# Reshaping a nanobody against a DUF4936 protein

The target was a DUF4936 family protein from Pseudomonadota.

Target sequence: MVSYYIYYRVRPDLAPSAARATLGALQAALARRTGVRGRLLHRADDAATFMEIYDDVSDADRFEDALRDEVDAHRADELLVPGTSRHMERFVPCA

Starting nanobody, numbered sequentially along the chain: QVQLVESGGGLVQAGGSLRLSCTASGRTSSIYAMAWFRQAPGKERDRVSAINLKSGRPWYHDSVKGRFTISRDNAKNTVYLQMNSLKPEDTAVYYCAAGNWNMPLEESDVDYWGQGTQVTVSS

Backbone model:
Amino acid sequence: MVSYYIYYRVRPDLAPSAARATLGALQAALARRTGVRGRLLHRADDAATFMEIYDDVSDADRFEDALRDEVDAHRADELLVPGTSRHMERFVPCA
Amino acid sequence: QVQLVESGGGLVQAGGSLRLSCTASGRTSSIYAMAWFRQAPGKERDRVSAINLKSGRPWYHDSVKGRFTISRDNAKNTVYLQMNSLKPEDTAVYYCAAGNWNMPLEESDVDYWGQGTQVTVSS
């Protein structure tokens, strides 16, 4: 099982509610396709820095394909500070 | 493994055009995006353009938007960068890059790099 931690900074000229609406729609579509419900957080000291969390995903390849599709379909890259990207970290249980 | 081979670099006068090509070979099913980066002497390597290989949706750095066009030919595993209205500040080594993550494909997310091709724009 793999847990995904995805972080990025959203353009400061974008209303936070608009960013959350797009990211919420992305996560809803992902849950519908894969059954994986995500969480959306921002840094306590920076409301423009977001973290998406997807815990204990059993079919990593299928989930990652769906994630790439939905990120593209929702144009999530256009939310970002120009010249930056979504950073993904994969974690597994220690044992 | 994926190998990336660039071509099309060279010397051109300001206002001119060049077309870069990058052909991917090997386990190309492991890549979802391809991109062009550039590095001018004494500067950090920076993103130029990227393309989602599945959807064909492009991305452009603001400094090249309207002048550069990225495209793909999936049958040939090749992406192209058409560079028009070239300026001396476009002078750099251009690198093809590929990865399995979404655009714009930040440098830390690149899995495979090409050797680079020199583009020189004279004033």

All structures and outcomes here are computed predictions, and none has been checked by experiment.

## CDR2 and the target's S85 loop

In the first round, S55->T, E106->Q and S108->R together scored below the starting design, which remained the reference. The binder's S55, in CDR2, had hydrogen-bonded to target D72. In CDR3, E106 had hydrogen-bonded to target S85, while S108 had no stable partner. The variant could not be placed reliably, so the responsible replacement was unclear.

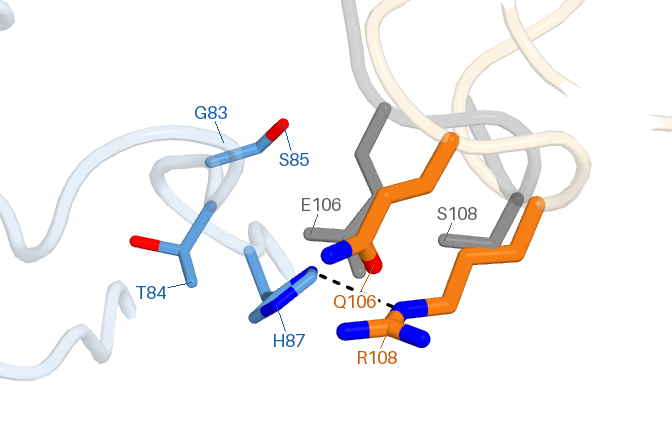
E106->Q and S108->R near target G83, T84, S85 and H87, with old side chains in gray, new ones in orange and target residues in blue. In every panel, a dashed line is a polar contact in that particular model; only those that persist from model to model count as bonds in the text.

R57->N, in CDR2, weakened the modelled interaction. The arginine had formed salt bridges with target D72, D77 and E78, despite lying near the positive target R75. Asparagine is shorter and neutral, and the lost charge pairing probably explains why no convincing complex emerged.

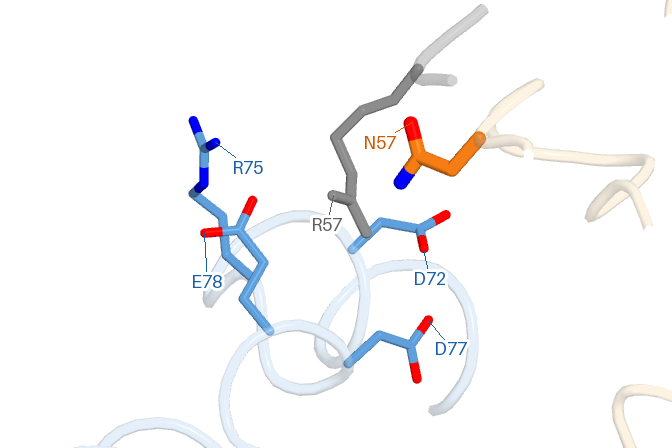
R57->N with target D72, R75, D77 and E78.

E106->I was expected to enhance affinity greatly and became the reference. Glutamate's hydrogen bonds to target S85 gave way to isoleucine lying along target G83, T84 and S85, and binder D109 picked up a hydrogen bond to S85. This loop apparently suited a nonpolar side chain better than a charged one, which is costly to strip of water.

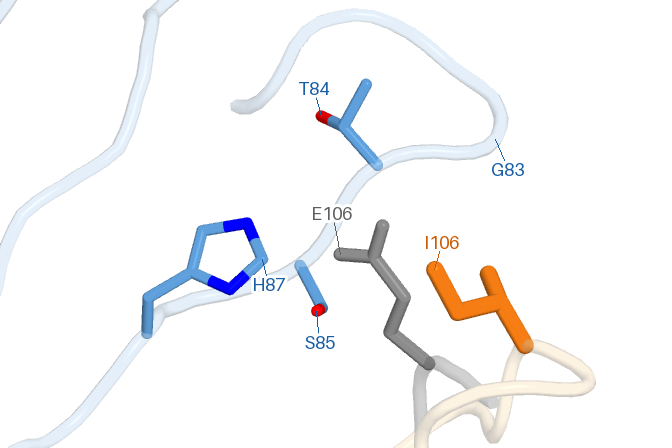
E106->I with target G83, T84, S85 and H87.

Pairing M103->L with the reversal I106->E scored below the new reference. Leucine, like methionine, only grazed the target. Glutamate regained a hydrogen bond to target S85 but covered less of the loop, and binder N102 and D109 lost their bonds to target R86 and S85. Given the previous round, the reversal was the likelier cause.

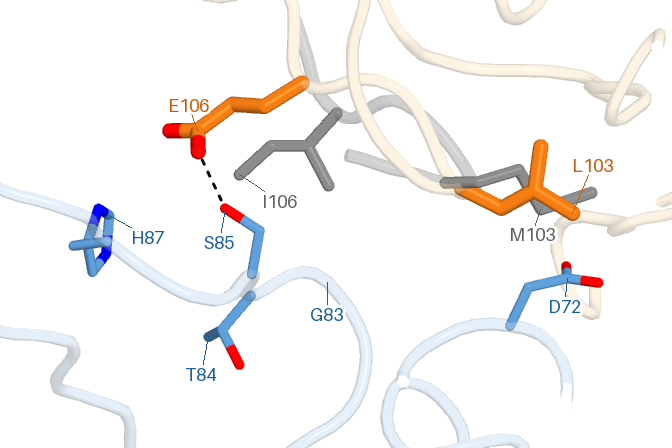
I106->E and M103->L with target D72, G83, T84, S85 and H87.

## Around the target's acidic helix residues

The modelled interaction became much weaker with N52->L and M103->W. In CDR2, position 52 traded its hydrogen bond to target D72 for simple packing, while the tryptophan in CDR3 rested against target D77 and hydrogen-bonded to it. These contacts did not account for so large a drop.

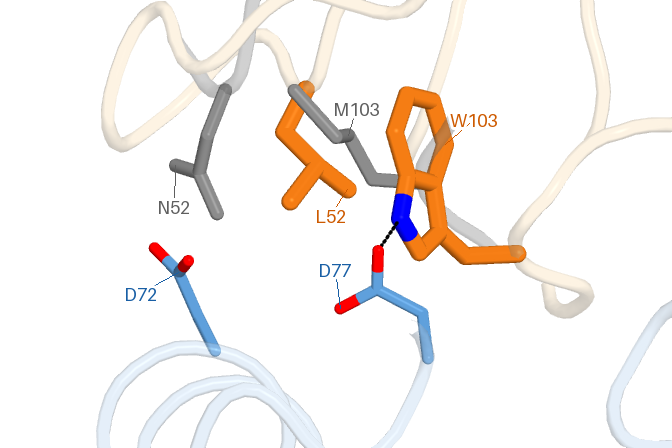
M103->W and N52->L with target D72 and D77.

K54->Y with M103->I scored far below the reference. The CDR2 lysine had made a salt bridge with target D69, which tyrosine cannot do, whereas M103 had only brushed target D77. That made the lysine the natural suspect, though the variant had no dependable binding geometry to inspect.

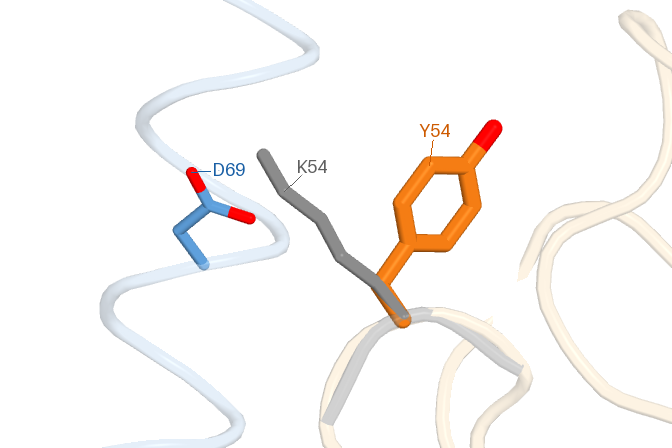
K54->Y near target D69, with the variant laid onto the earlier design's pose.

The combination of M103->L, I106->E and S108->D was expected to reduce affinity. Glutamate again touched only S85 of the target loop, and the hydrogen bonds from binder N102 and D109 again disappeared. The added aspartate found no lasting partner and did not rescue the other two replacements.

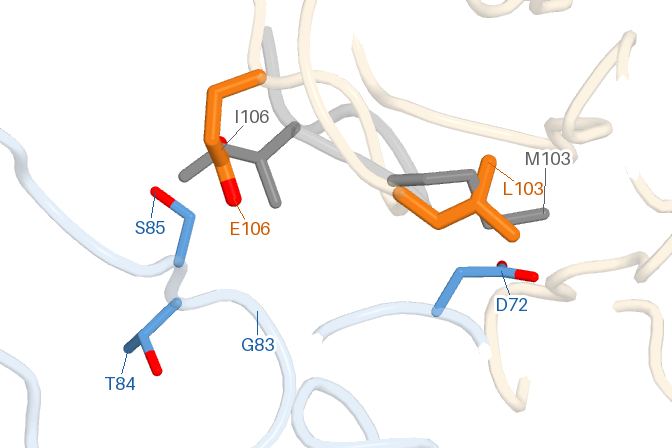
I106->E and M103->L with target D72, G83, T84 and S85.

## CDR3 between the target's helix and R86

N102->D made the modelled interaction much weaker. This CDR3 asparagine had hydrogen-bonded to the backbone of target R86. Aspartate has a similar shape, but it lacks the amide donor and brings negative charge toward an already acidic surface. Either could explain why the binder no longer settled into a clear position.

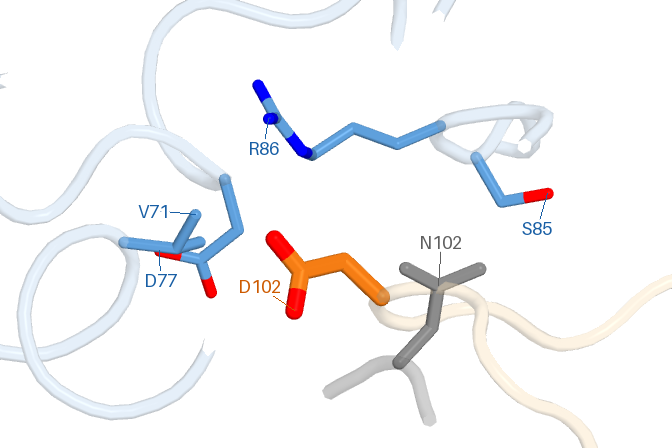
N102->D with target V71, D77, S85 and R86.

Y32->F and N102->W scored far above the reference and took its place. Tryptophan kept the bond to the target R86 backbone while packing against target L67, V71, R86 and M88. In CDR1, phenylalanine gave up tyrosine's hydrogen bond to the target R68 backbone and leaned on target R68 and D72. Filling the hydrophobic patch with tryptophan was a plausible source of the gain, although the two replacements were not tested separately.

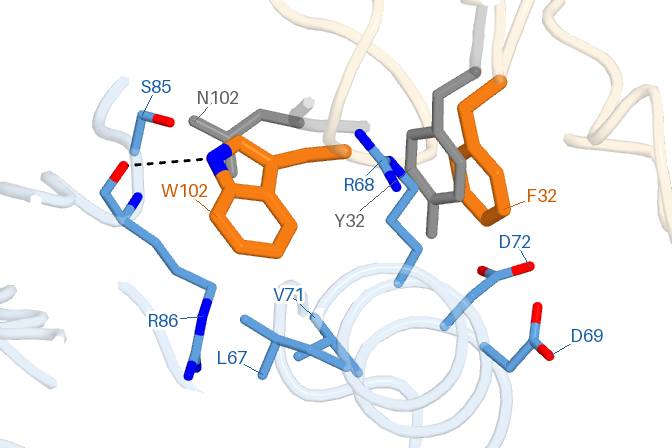
N102->W and Y32->F with target L67, R68, D69, V71, D72, S85 and R86.

## The flanks of CDR3 and the CDR2 edge

A large loss of affinity was predicted for D109->S. The CDR3 aspartate had hydrogen-bonded to target S85, while the shorter serine kept no consistent contact. Binder F32 and M103 also drew away from target D72. Position 109 seemed to need enough reach to touch the target loop.

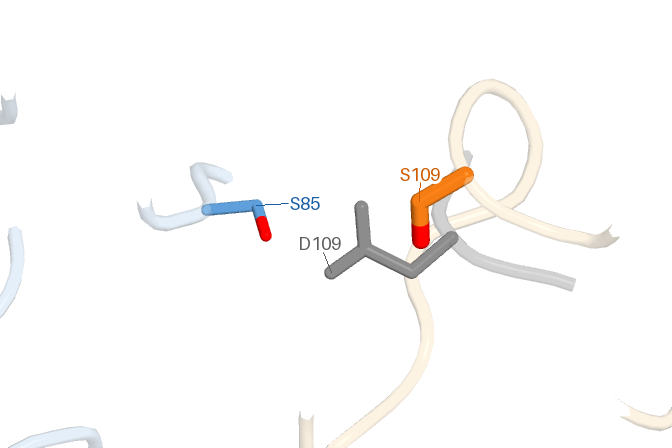
D109->S with target S85.

With N52->F, R57->K and I106->W, the design fell far below the reference. Binder N52 and R57 had both engaged target D72, and I106 had covered target T84 and S85. Lysine preserved the charge, but it offers fewer hydrogen-bonding options than arginine, and the aromatic rings added bulk. With no trustworthy pose, these effects could not be separated.

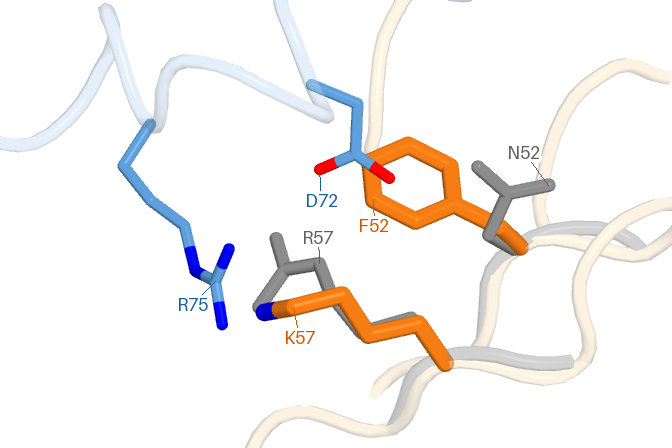
R57->K and N52->F near target D72 and R75, with the variant laid onto the earlier design's pose.

P104->S sharply weakened the modelled interaction. Serine sat against target D77 just as proline had, so the contacts offered little explanation. Proline restricts the backbone, and it may have helped hold CDR3 in shape.

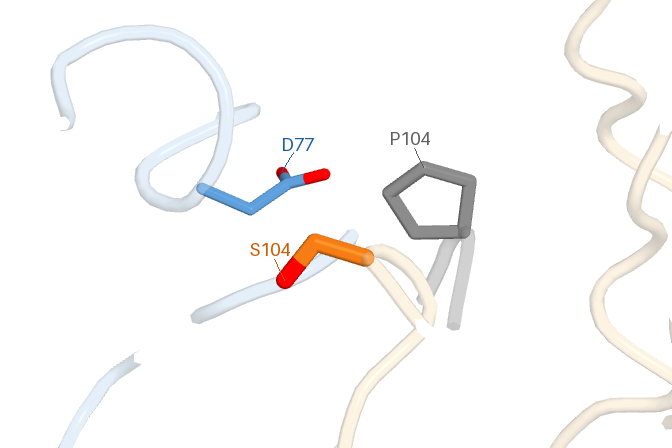
P104->S with target D77.

S55->N, W101->S and P104->A were together expected to reduce affinity greatly, and they gave no well-defined complex. Binder S55 had only skimmed target D72, but W101 in CDR3 had spread across target E64, R68 and M88. Serine could hardly cover that surface, and the loss of the proline beside target D77 may have compounded the damage.

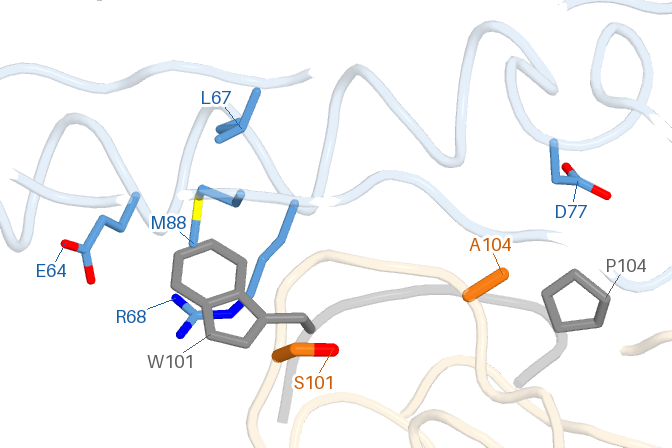
W101->S and P104->A near target E64, L67, R68, D77 and M88, with the variant laid onto the earlier design's pose.

N52->D plus R57->I also scored far below the reference. The pair put a negative charge where asparagine had hydrogen-bonded to target D72, and removed arginine's salt bridge to the same residue. Repulsion was a reasonable guess, but the variant's placement was too uncertain to confirm it.

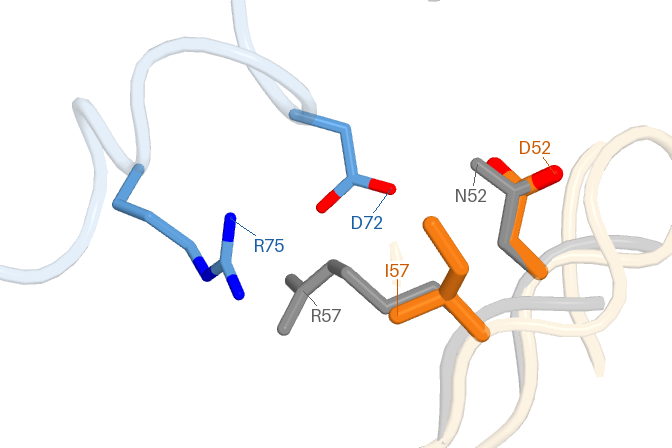
R57->I and N52->D near target D72 and R75, with the variant laid onto the earlier design's pose.

On its own, R57->S weakened the modelled interaction. Serine lost both the salt bridge to target D72 and the packing on target R75, and binder F32 slipped off D72. As with asparagine earlier, a short neutral residue seemed a poor substitute for arginine's reach and charge.

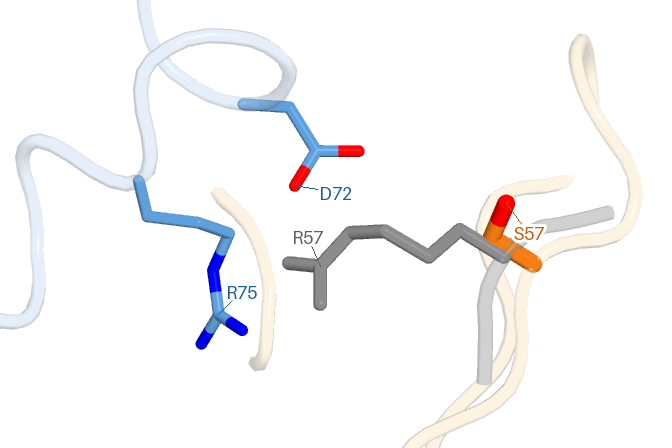
R57->S with target D72 and R75.

## The aromatic center and its neighbors

Predicted affinity dropped steeply with N100->S, W102->E and P104->A, all in CDR3. Binder N100 had bonded to target R68 through its backbone, which serine could in principle also do. Glutamate, however, put a charge where tryptophan had covered target L67, V71 and M88, and the proline was gone too. No reliable pose remained to distinguish their contributions.

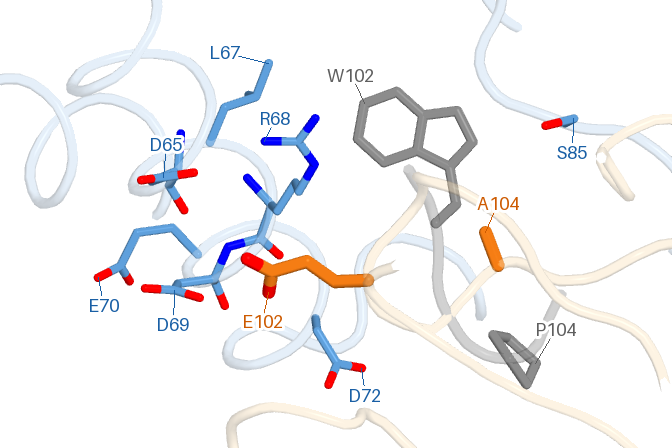
W102->E and P104->A near target D65, L67, R68, D69, E70, D72 and S85, with the variant laid onto the earlier design's pose.

F32->Y, W101->I and D109->E scored far below the reference. Tyrosine restored its hydrogen bond to the target R68 backbone, and glutamate touched target S85 without aspartate's hydrogen bond. Isoleucine hardly reached target R68 and M88, so the lost tryptophan surface probably contributed.

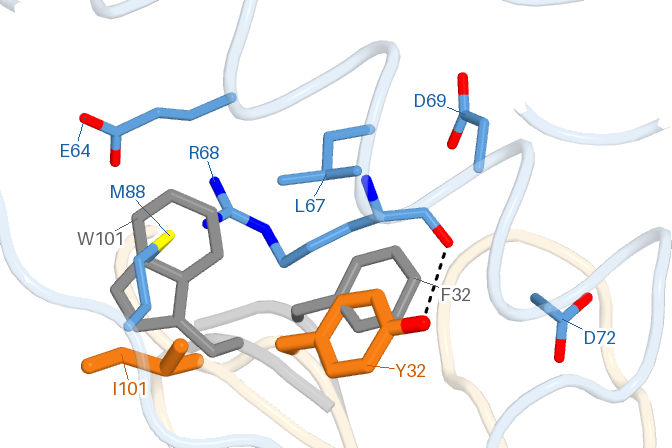
W101->I and F32->Y with target E64, L67, R68, D69, D72 and M88.

W102->M alone made the modelled interaction much weaker. Methionine packed against target R68 and V71, but lost tryptophan's contacts with target L67, R86 and M88, including the backbone hydrogen bond. Being hydrophobic was apparently not enough here, where the indole offered both a broad ring and a hydrogen-bond donor.

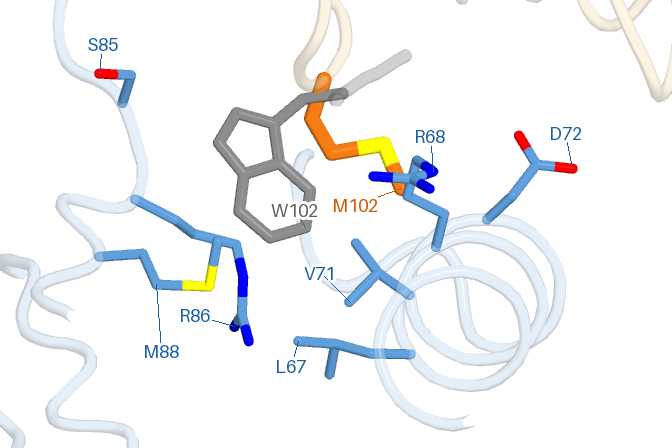
W102->M with target L67, R68, V71, D72, S85, R86 and M88.

N52->V, M103->F and D109->I were expected to enhance affinity and became the reference. Valine and isoleucine replaced hydrogen bonds with packing, on target D72 and S85 respectively, while phenylalanine only brushed target D77. Binder S55 regained its bond to target D72, R57 its salt bridge to target E78, and W101 its contact with target L67, although W102 lost touch with target V71. No single replacement could be credited, but the hydrogen bonds at 52 and 109 were dispensable in this combination.

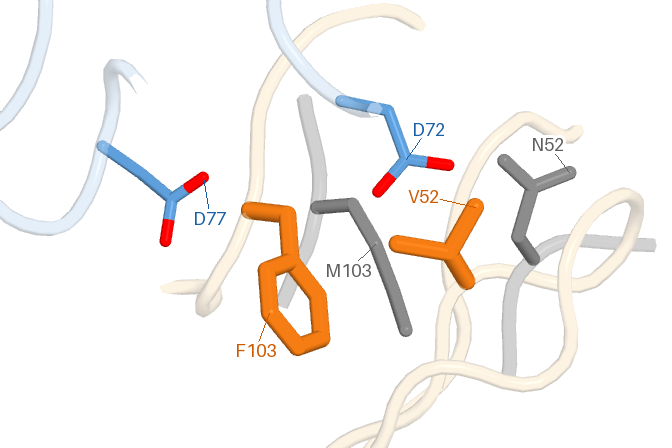
N52->V and M103->F with target D72 and D77.

## What this target wants

That last reference was the best design. It carried Y32->F, N52->V, N102->W, M103->F, E106->I and D109->I, scored far above the start and had a confidently predicted interface.

Final sequence: QVQLVESGGGLVQAGGSLRLSCTASGRTSSIFAMAWFRQAPGKERDRVSAIVLKSGRPWYHDSVKGRFTISRDNAKNTVYLQMNSLKPEDTAVYYCAAGNWWFPLIESIVDYWGQGTQVTVSS

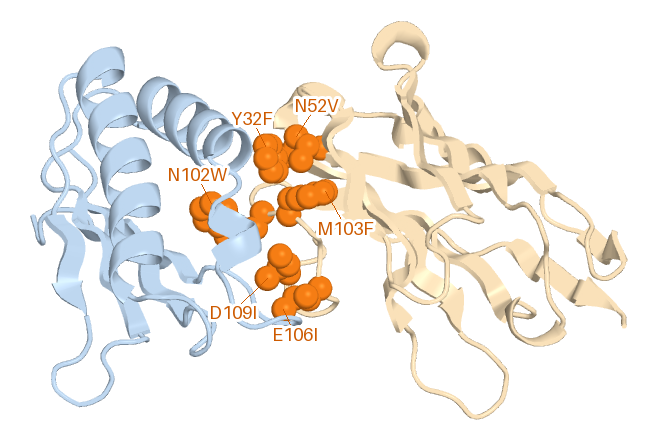
The whole final complex, with the target in pale blue, the binder in pale orange and side chains that differ from the start as orange spheres.

The predictions favor a center of two tryptophans: binder W101 over target E64, L67, R68 and M88, and W102 against target R86 and M88, bonded to the R86 backbone. Around them, they favor proline at binder 104, isoleucine at 106 along the target's G83 to S85 loop, and a side chain at 109 that reaches target S85. In CDR2, they favor keeping K54 for target D69, S55 for target D72, and R57 for target D72, D77 and E78. Support for binder F32, V52, F103 and I109, and for keeping K54 and S55, came only from combined replacements.

The predictions argue against shrinking either tryptophan, removing the proline or the CDR2 positive charges, putting an acid at binder 102 or 106, and shortening 109 to serine.